# Nanobody variants against a NIPSNAP domain-containing protein

The starting design is a nanobody (VHH) modelled across the helices and strands of a NIPSNAP domain-containing protein.

Target: MLTCIIRYDIDPTKRAAFEQYARNWGQCIPRNGADLIGYFSPREGSSTLAYGIYNIDDLAAYERYRASLAADPLGRENYEFAMTEKFIRAEDRTWLARVDQG

Starting design: ELQLVESGGGLVQAGGSLTVSCAASGFTLSSYIMTWSRQAPGKERELVATILKRGQTAYADTVKGRFTISRDNAKNTLYLQMNSLKPEDTAMYYCARQEGPFVDFDYWGQGTQVTVSG

Structure prediction before any mutation:
Amino acid sequence: MLTCIIRYDIDPTKRAAFEQYARNWGQCIPRNGADLIGYFSPREGSSTLAYGIYNIDDLAAYERYRASLAADPLGRENYEFAMTEKFIRAEDRTWLARVDQG
Amino acid sequence: ELQLVESGGGLVQAGGSLTVSCAASGFTLSSYIMTWSRQAPGKERELVATILKRGQTAYADTVKGRFTISRDNAKNTLYLQMNSLKPEDTAMYYCARQEGPFVDFDYWGQGTQVTVSG
């Protein structure tokens, strides 16, 4: 199992737009085969740091997920929304292994 | 001009080893998620290895422990070292640059053939 963490640098004047983007992914990600842990917007400290976090079983599942997502109209619209409104200044992806807590 | 050129494919006996390369031009490899995929005749393309911008790697279960993805940033070249090769590893091997969340945004090389006999 892979945990994908997407770290965002967002435009702090456009946080509401980012949050709508995150709610849209909250619908798309699970229905296309990933286990969404959640989206997280700035609260205290940084005004620009946000995260999206999901689990995927393996690379085969990831490949199917990206293909399924490409055919999802809400996913396409959400991508165009971000490209048009420019509330994300940068994003970075890291894959982690969940540490078993017993 | 953006280019991905795979090389190093060939015929190898089962149990053998082979390294394929992907020379990139027109962009910096370490600025993108780079992948190796393979496609055997009549099968769908399979993602076998990926390397993230910061150097983290992941592998398909079918190749885990046998294949190693790496890159040489000075040569702007991606590698796939394949050990303990099996006939089912026979395929055209493609490198790709991932761009965005959707699979149709990816940029693909032309591929290099790996054939495992025996």

Residues are numbered sequentially along each chain, not by an antibody scheme. The binder's CDR3 lies on the helices, with F102 nestled among target W25, L69, A70, G75, R76 and Y79. The loop's backbone hydrogen-bonds to target R66, while binder D104 and D106 form salt bridges with R76 and R66, respectively. CDR2 covers target strand residues D92, T94 and W95, and framework L47 rests on target L59 and E63.

All structures and outcomes here are computed predictions, with nothing measured at the bench. Each mutant is compared with the parent, the best design so far, and its substitutions are kept only where stated.

## 1. P101W/F105I

P101W/F105I is predicted to destabilize the complex severely. Both original residues lean on target Y79, and the mutant cannot be placed reliably. Tryptophan may crowd the site or alter the loop, but its effect is not separable from that of F105I.

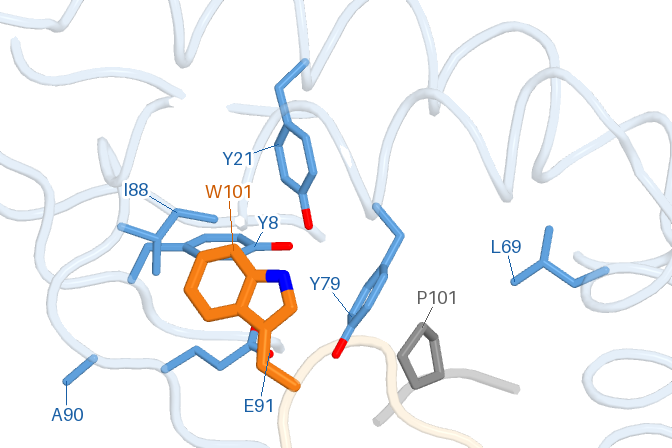
P101W laid onto the parent's pose near target Y21, L69 and Y79, with the old side chain gray, the new one orange and target residues blue. The close-ups each come from a single predicted structure, whose polar contacts are dashed; a bond that most other predictions lack is treated as absent in the text.

## 2. I33V/Y59T/F102Y

I33V/Y59T/F102Y scores below the parent. Binder positions 33 and 59 have little contact to lose. The new Y102 hydrogen-bonds to the backbone of target G75 and R76 but leaves W25, so the polar bonds may not repay the lost aromatic packing.

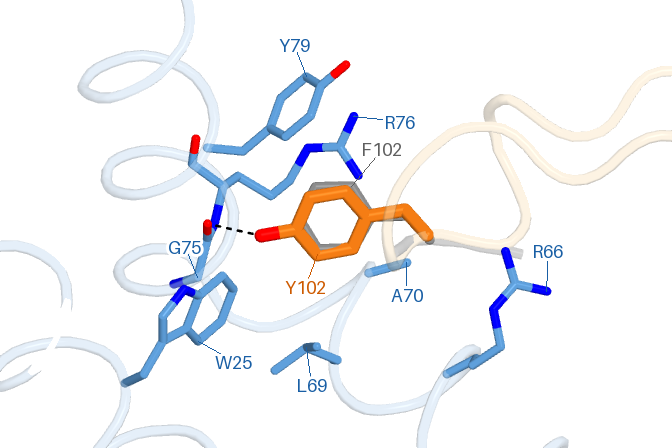
F102Y among target W25, L69, G75, R76 and Y79.

## 3. Q98E/D104E/F105P

Predicted binding is far weaker with Q98E/D104E/F105P. The original residues meet target R66, R76 and Y79, respectively, whereas the mutant has no dependable pose. Proline could distort the CDR3 backbone, though no single substitution can be blamed.

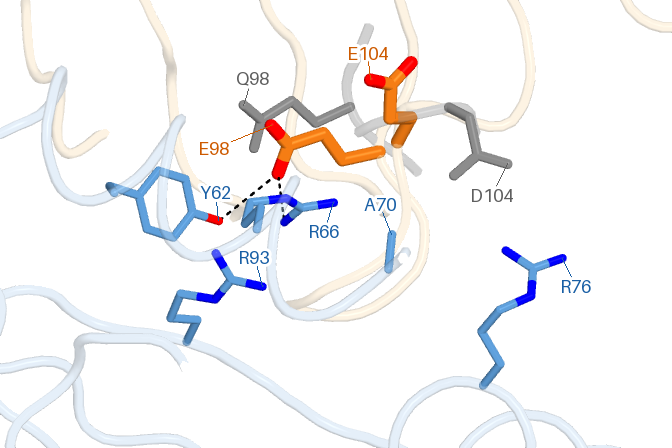
Q98E and D104E with target Y62, R66, R76 and R93.

## 4. A58W

A58W alone is computed to be strongly unfavorable. The binder's alanine fits against target L59 and W95, and with tryptophan the binding geometry becomes uncertain. A space that suits a methyl group probably cannot hold an indole ring.

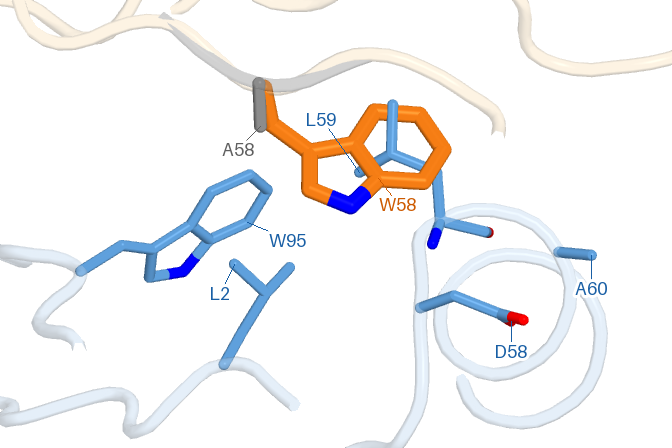
A58W laid onto the parent's pose beside target L59 and W95.

## 5. R54N/G100D/F102P

R54N/G100D/F102P is a much poorer predicted binder. Binder D100 gains a salt bridge to target R93, but N54 loses the one to D92. Proline at 102 packs against only target R66 and L69, and the backbone bonds from binder 101 and 102 to R66 disappear, suggesting a loosened CDR3.

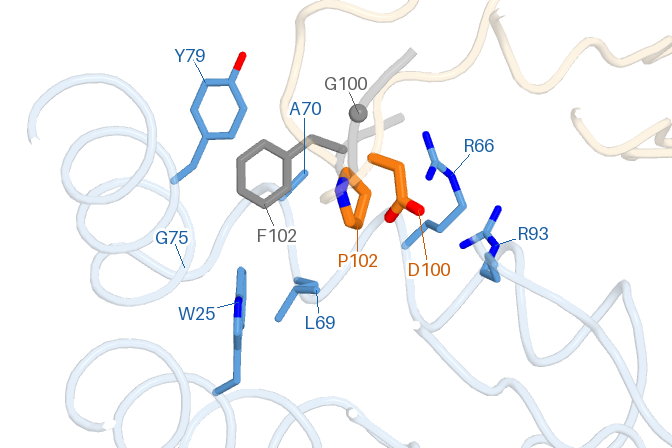
F102P and G100D with target W25, R66, L69 and R93.

## 6. Q98E

Q98E alone is predicted to stabilize the complex and joins the parent. Glutamine simply rests against target R66. Glutamate keeps that contact, forms salt bridges with target R66 and R93, and hydrogen-bonds to Y62. A carboxylate seems well matched to the two arginines, which points to D104E, F105P or the combination as the trouble in mutant 3.

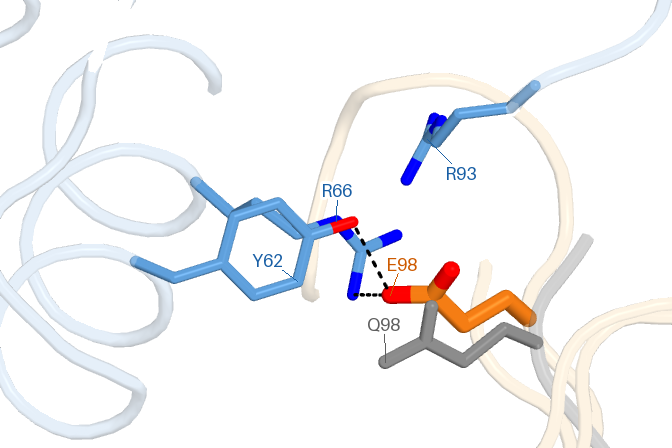
Q98E with target Y62, R66 and R93.

## 7. Q56M/E99F/D104Q

Q56M/E99F/D104Q scores far below the parent. Beforehand, binder Q56 bonds to the backbone of target W95, E99 grazes R66 and D104 pairs with R76. No trustworthy pose remains afterward. Removing two negative charges near target arginines is a plausible cost.

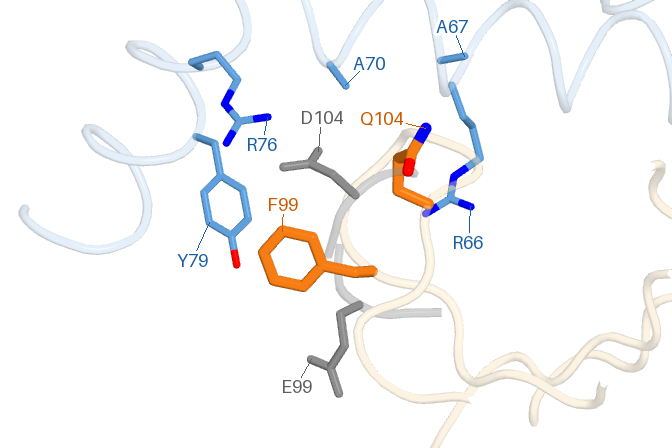
E99F and D104Q laid onto the parent's pose near target R66, R76 and Y79.

## 8. L52T/V103P

Predicted binding is stronger with L52T/V103P, and both are carried forward. Threonine gives up leucine's packing on target T94 and W95. Binder K53 gains a hydrogen bond to the backbone of target E91 as Q56 loses its bond to W95. Proline retains valine's contacts with target R66 and A67 and may stiffen CDR3, although neither substitution is tested alone.

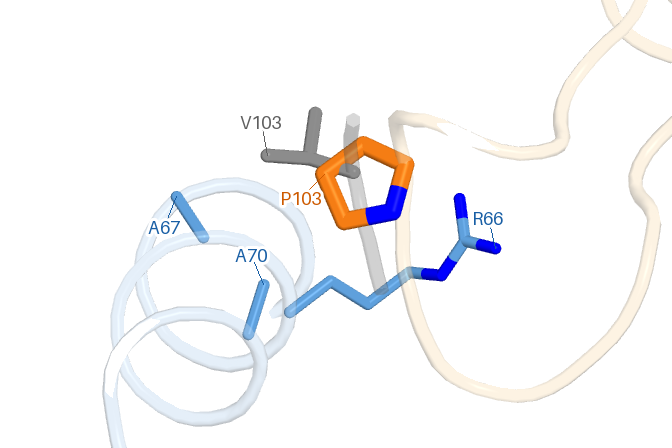
V103P beside target R66, A67 and A70.

## 9. Q56Y/P101M

Q56Y/P101M is computed to be highly unfavorable. Binder 56 moves from target T94 to W95, and 101 trades Y79 for L69. The salt bridge to target D92 passes from binder R54 to K53. Losing proline's rigidity may matter more than these exchanges suggest.

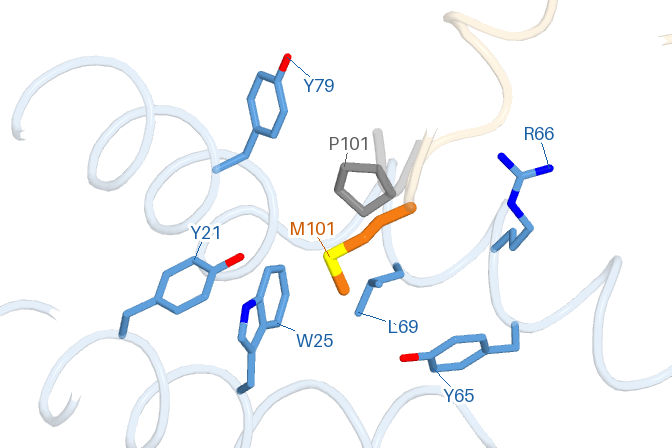
P101M among target W25, R66, L69 and Y79.

## 10. I33Y/T52Q/D106Y

I33Y/T52Q/D106Y is a poorer predicted binder. The new Y33 and Q52 add hydrogen bonds along the target strand around R93. However, Y106 replaces a salt bridge to target R66 with a hydrogen bond, and binder E98 loses its Y62 bond and R66 packing. The losses around R66 apparently outweigh the gains.

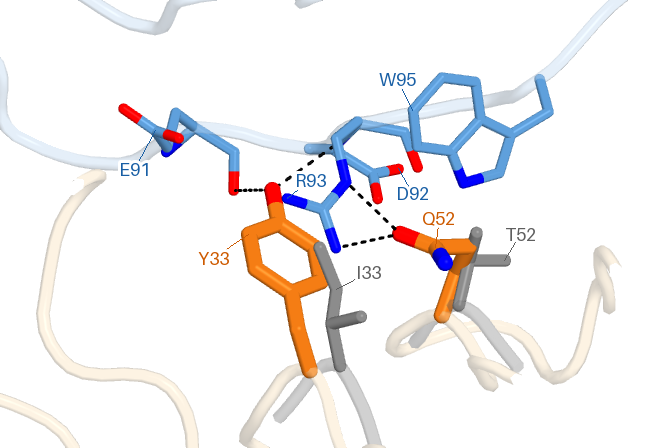
I33Y and T52Q along target E91, D92, R93 and W95.

## 11. K53H/F102N/F105L

Predicted binding weakens sharply with K53H/F102N/F105L. H53 swaps a bond to target E91 for packing on D92. Of the phenylalanine's partners, N102 keeps only target A70, while L105 scarcely reaches Y79 and binder D104 loses its bridge to R76. Emptying the pocket between the helices is the likely main cost.

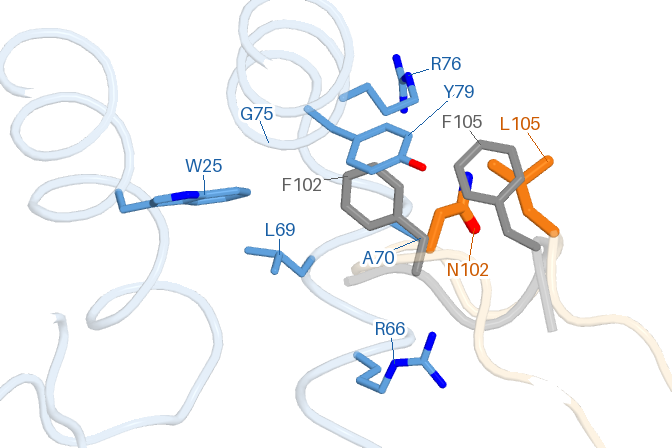
F102N and F105L with target W25, A70, R76 and Y79.

## 12. I33M

I33M scores level with the parent and is not kept. Methionine preserves the packing on target R93 and also reaches W95. Binder T52 now rests on W95 too, while T50 switches from packing against it to a hydrogen bond. The rearrangement seems to be an even trade.

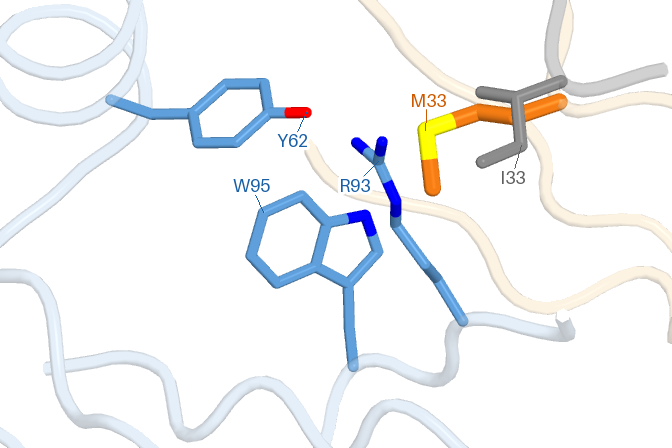
I33M near target Y62, R93 and W95.

## 13. K53R/Y59R/F105W

K53R/Y59R/F105W is predicted to destabilize the complex. The substituted positions keep their contacts with target E91, L59 and Y79, the one with L59 still faint. Binder F102 loses target W25, a possible indirect cause, but the contacts otherwise explain little.

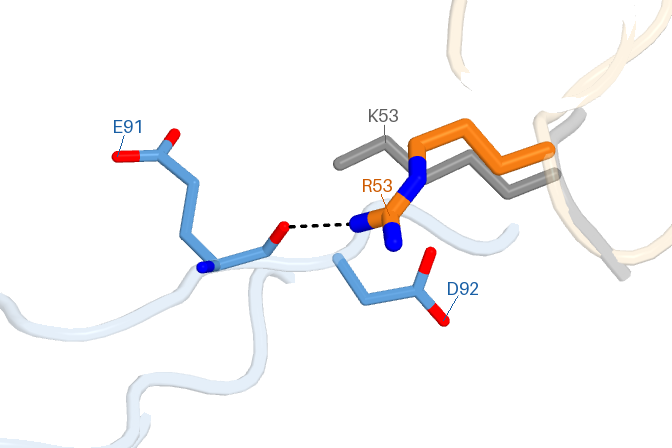
K53R beside target E91 and D92.

## 14. I33F/Y59R

I33F/Y59R leaves predicted binding essentially unchanged, and the parent stays. Like methionine, F33 adds target W95 to its R93 contact, while binder R59 remains at the fringe. Y59R looks tolerable here, making K53R or F105W the likelier liability in mutant 13.

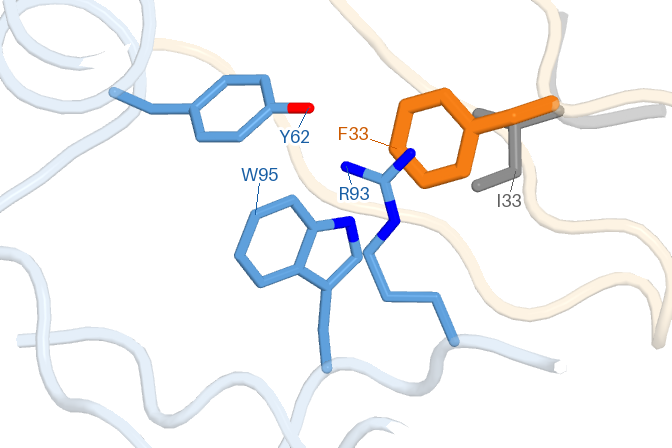
I33F near target Y62, R93 and W95.

## 15. T52V/E99D/F105N

T52V/E99D/F105N is computed to be favorable and becomes the parent. Valine packs against target R93, which threonine only brushes, and binder Q56 regains its bond to the W95 backbone. Binder 99 shifts its faint contact from target R66 to Y79, and N105 still lies against Y79. Exchanging a hydroxyl for a methyl at 52 may improve the fit, but the credit belongs to the set.

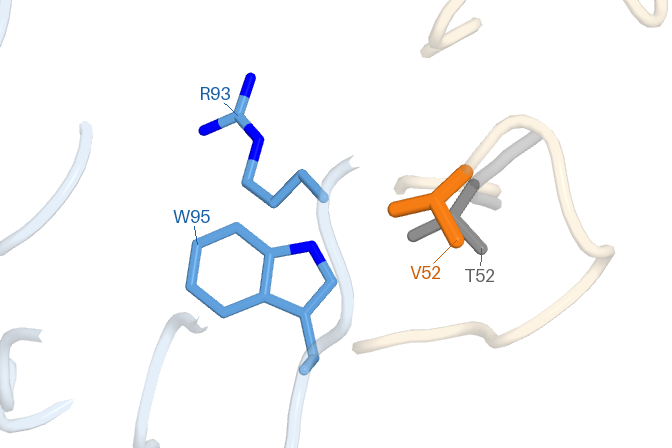
T52V beside target R93 and W95.

## 16. V52W/P101W/F102Y

V52W/P101W/F102Y scores far below the parent. The pose shifts: W52 leaves target R93 for L2, L59, Y62 and W95, while W101 takes up the pocket and Y102 loses target W25, L69 and G75. Binder L47 also loses its hold on target Y62 and E63. The added bulk probably pushes the nanobody out of position.

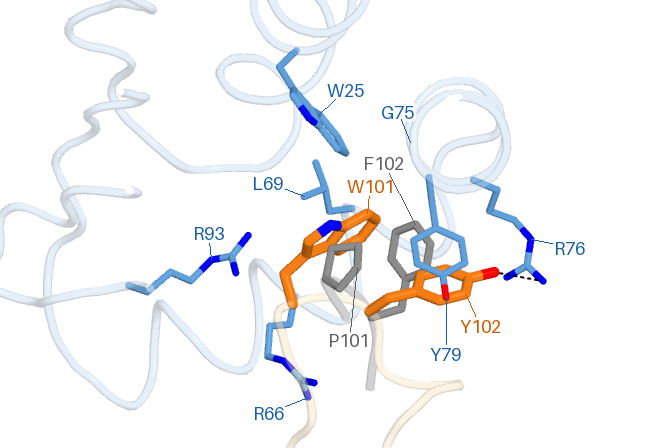
P101W and F102Y with target W25, R66, L69, R76 and Y79.

## 17. A58W/G100M

A58W/G100M is predicted to destabilize the complex greatly. In a displaced pose, W58 meets target L59 and A60 but not W95, and M100 lies on target R93 without glycine's backbone bond to R66. This fits the crowding inferred for A58W alone, leaving the share of G100M unknown.

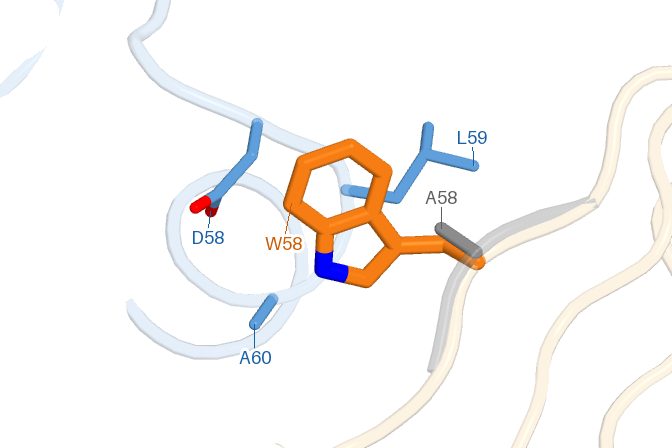
A58W near target D58, L59 and A60, with the parent laid onto the mutant's pose.

## 18. R54F/P103G

Predicted binding is weaker for R54F/P103G. F54 avoids the like charge of target R7 and still touches D92, but forfeits the salt bridge. G103 loses target A67 and only skims R66. Lost packing and a more flexible loop may both contribute, despite a new bridge from binder K53 to D92.

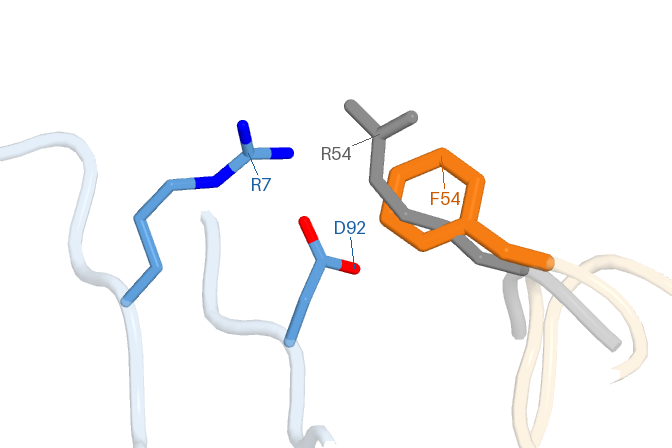
R54F with target R7 and D92.

## 19. P101N/D104F

P101N/D104F is a far poorer predicted binder. N101 leaves target W25 and Y79 for I6 and E91. F104 gives up the salt bridge to target R76 and occupies much of binder F102's usual site, while G100 and F102 lose their backbone bonds to R66. The new ring may compete for the pocket and pull CDR3 out of register.

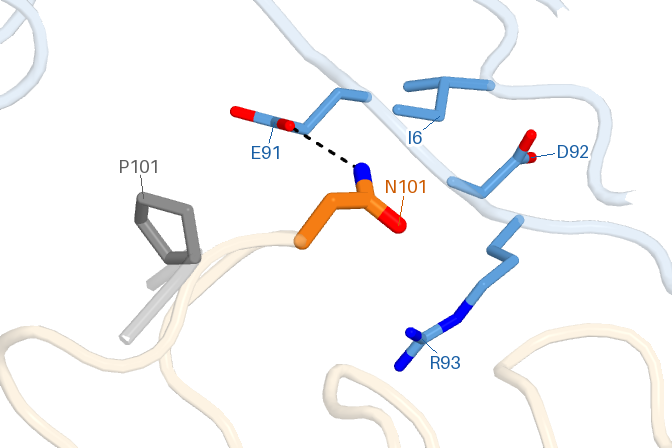
P101N near target I6, E91, D92 and R93, with the parent laid onto the mutant's pose.

## The best design and what the target favors

Mutant 15 ranks highest. It differs from the starting design by L52V/Q98E/E99D/V103P/F105N, scores far above it and has a confidently predicted interface.

Final design: ELQLVESGGGLVQAGGSLTVSCAASGFTLSSYIMTWSRQAPGKERELVATIVKRGQTAYADTVKGRFTISRDNAKNTLYLQMNSLKPEDTAMYYCAREDGPFPDNDYWGQGTQVTVSG

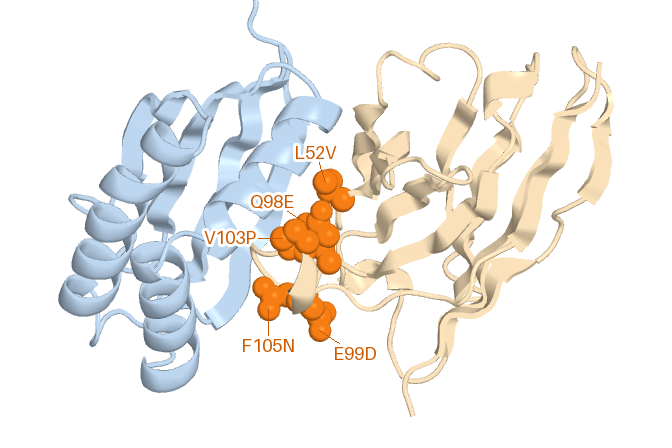
The final complex, with the target pale blue, the binder pale orange and side chains that differ from the start as orange spheres.

The predictions favor an acidic CDR3 facing the target's arginines. Binder E98, the only improvement isolated by a single substitution, bridges target R66 and R93, while D104 and D106 pair with R76 and R66. They also favor glycine, proline, phenylalanine and proline at binder 100 to 103, a stretch that offers its backbone to target R66 and seats F102 among W25, L69 and Y79. Every mutant altering 100, 101 or 102 scores lower, though always alongside other substitutions.

On the strand side, the preferred binder has a small A58 against target L59 and W95, a compact V52 on R93, and polar K53, R54 and Q56 engaging E91, D92 and the W95 backbone. Binder 33 accepts several hydrophobic side chains, and 105 need not be aromatic. The predictions argue against bulk at 58, extra large rings around F102, and giving up the acids that pair with target arginines.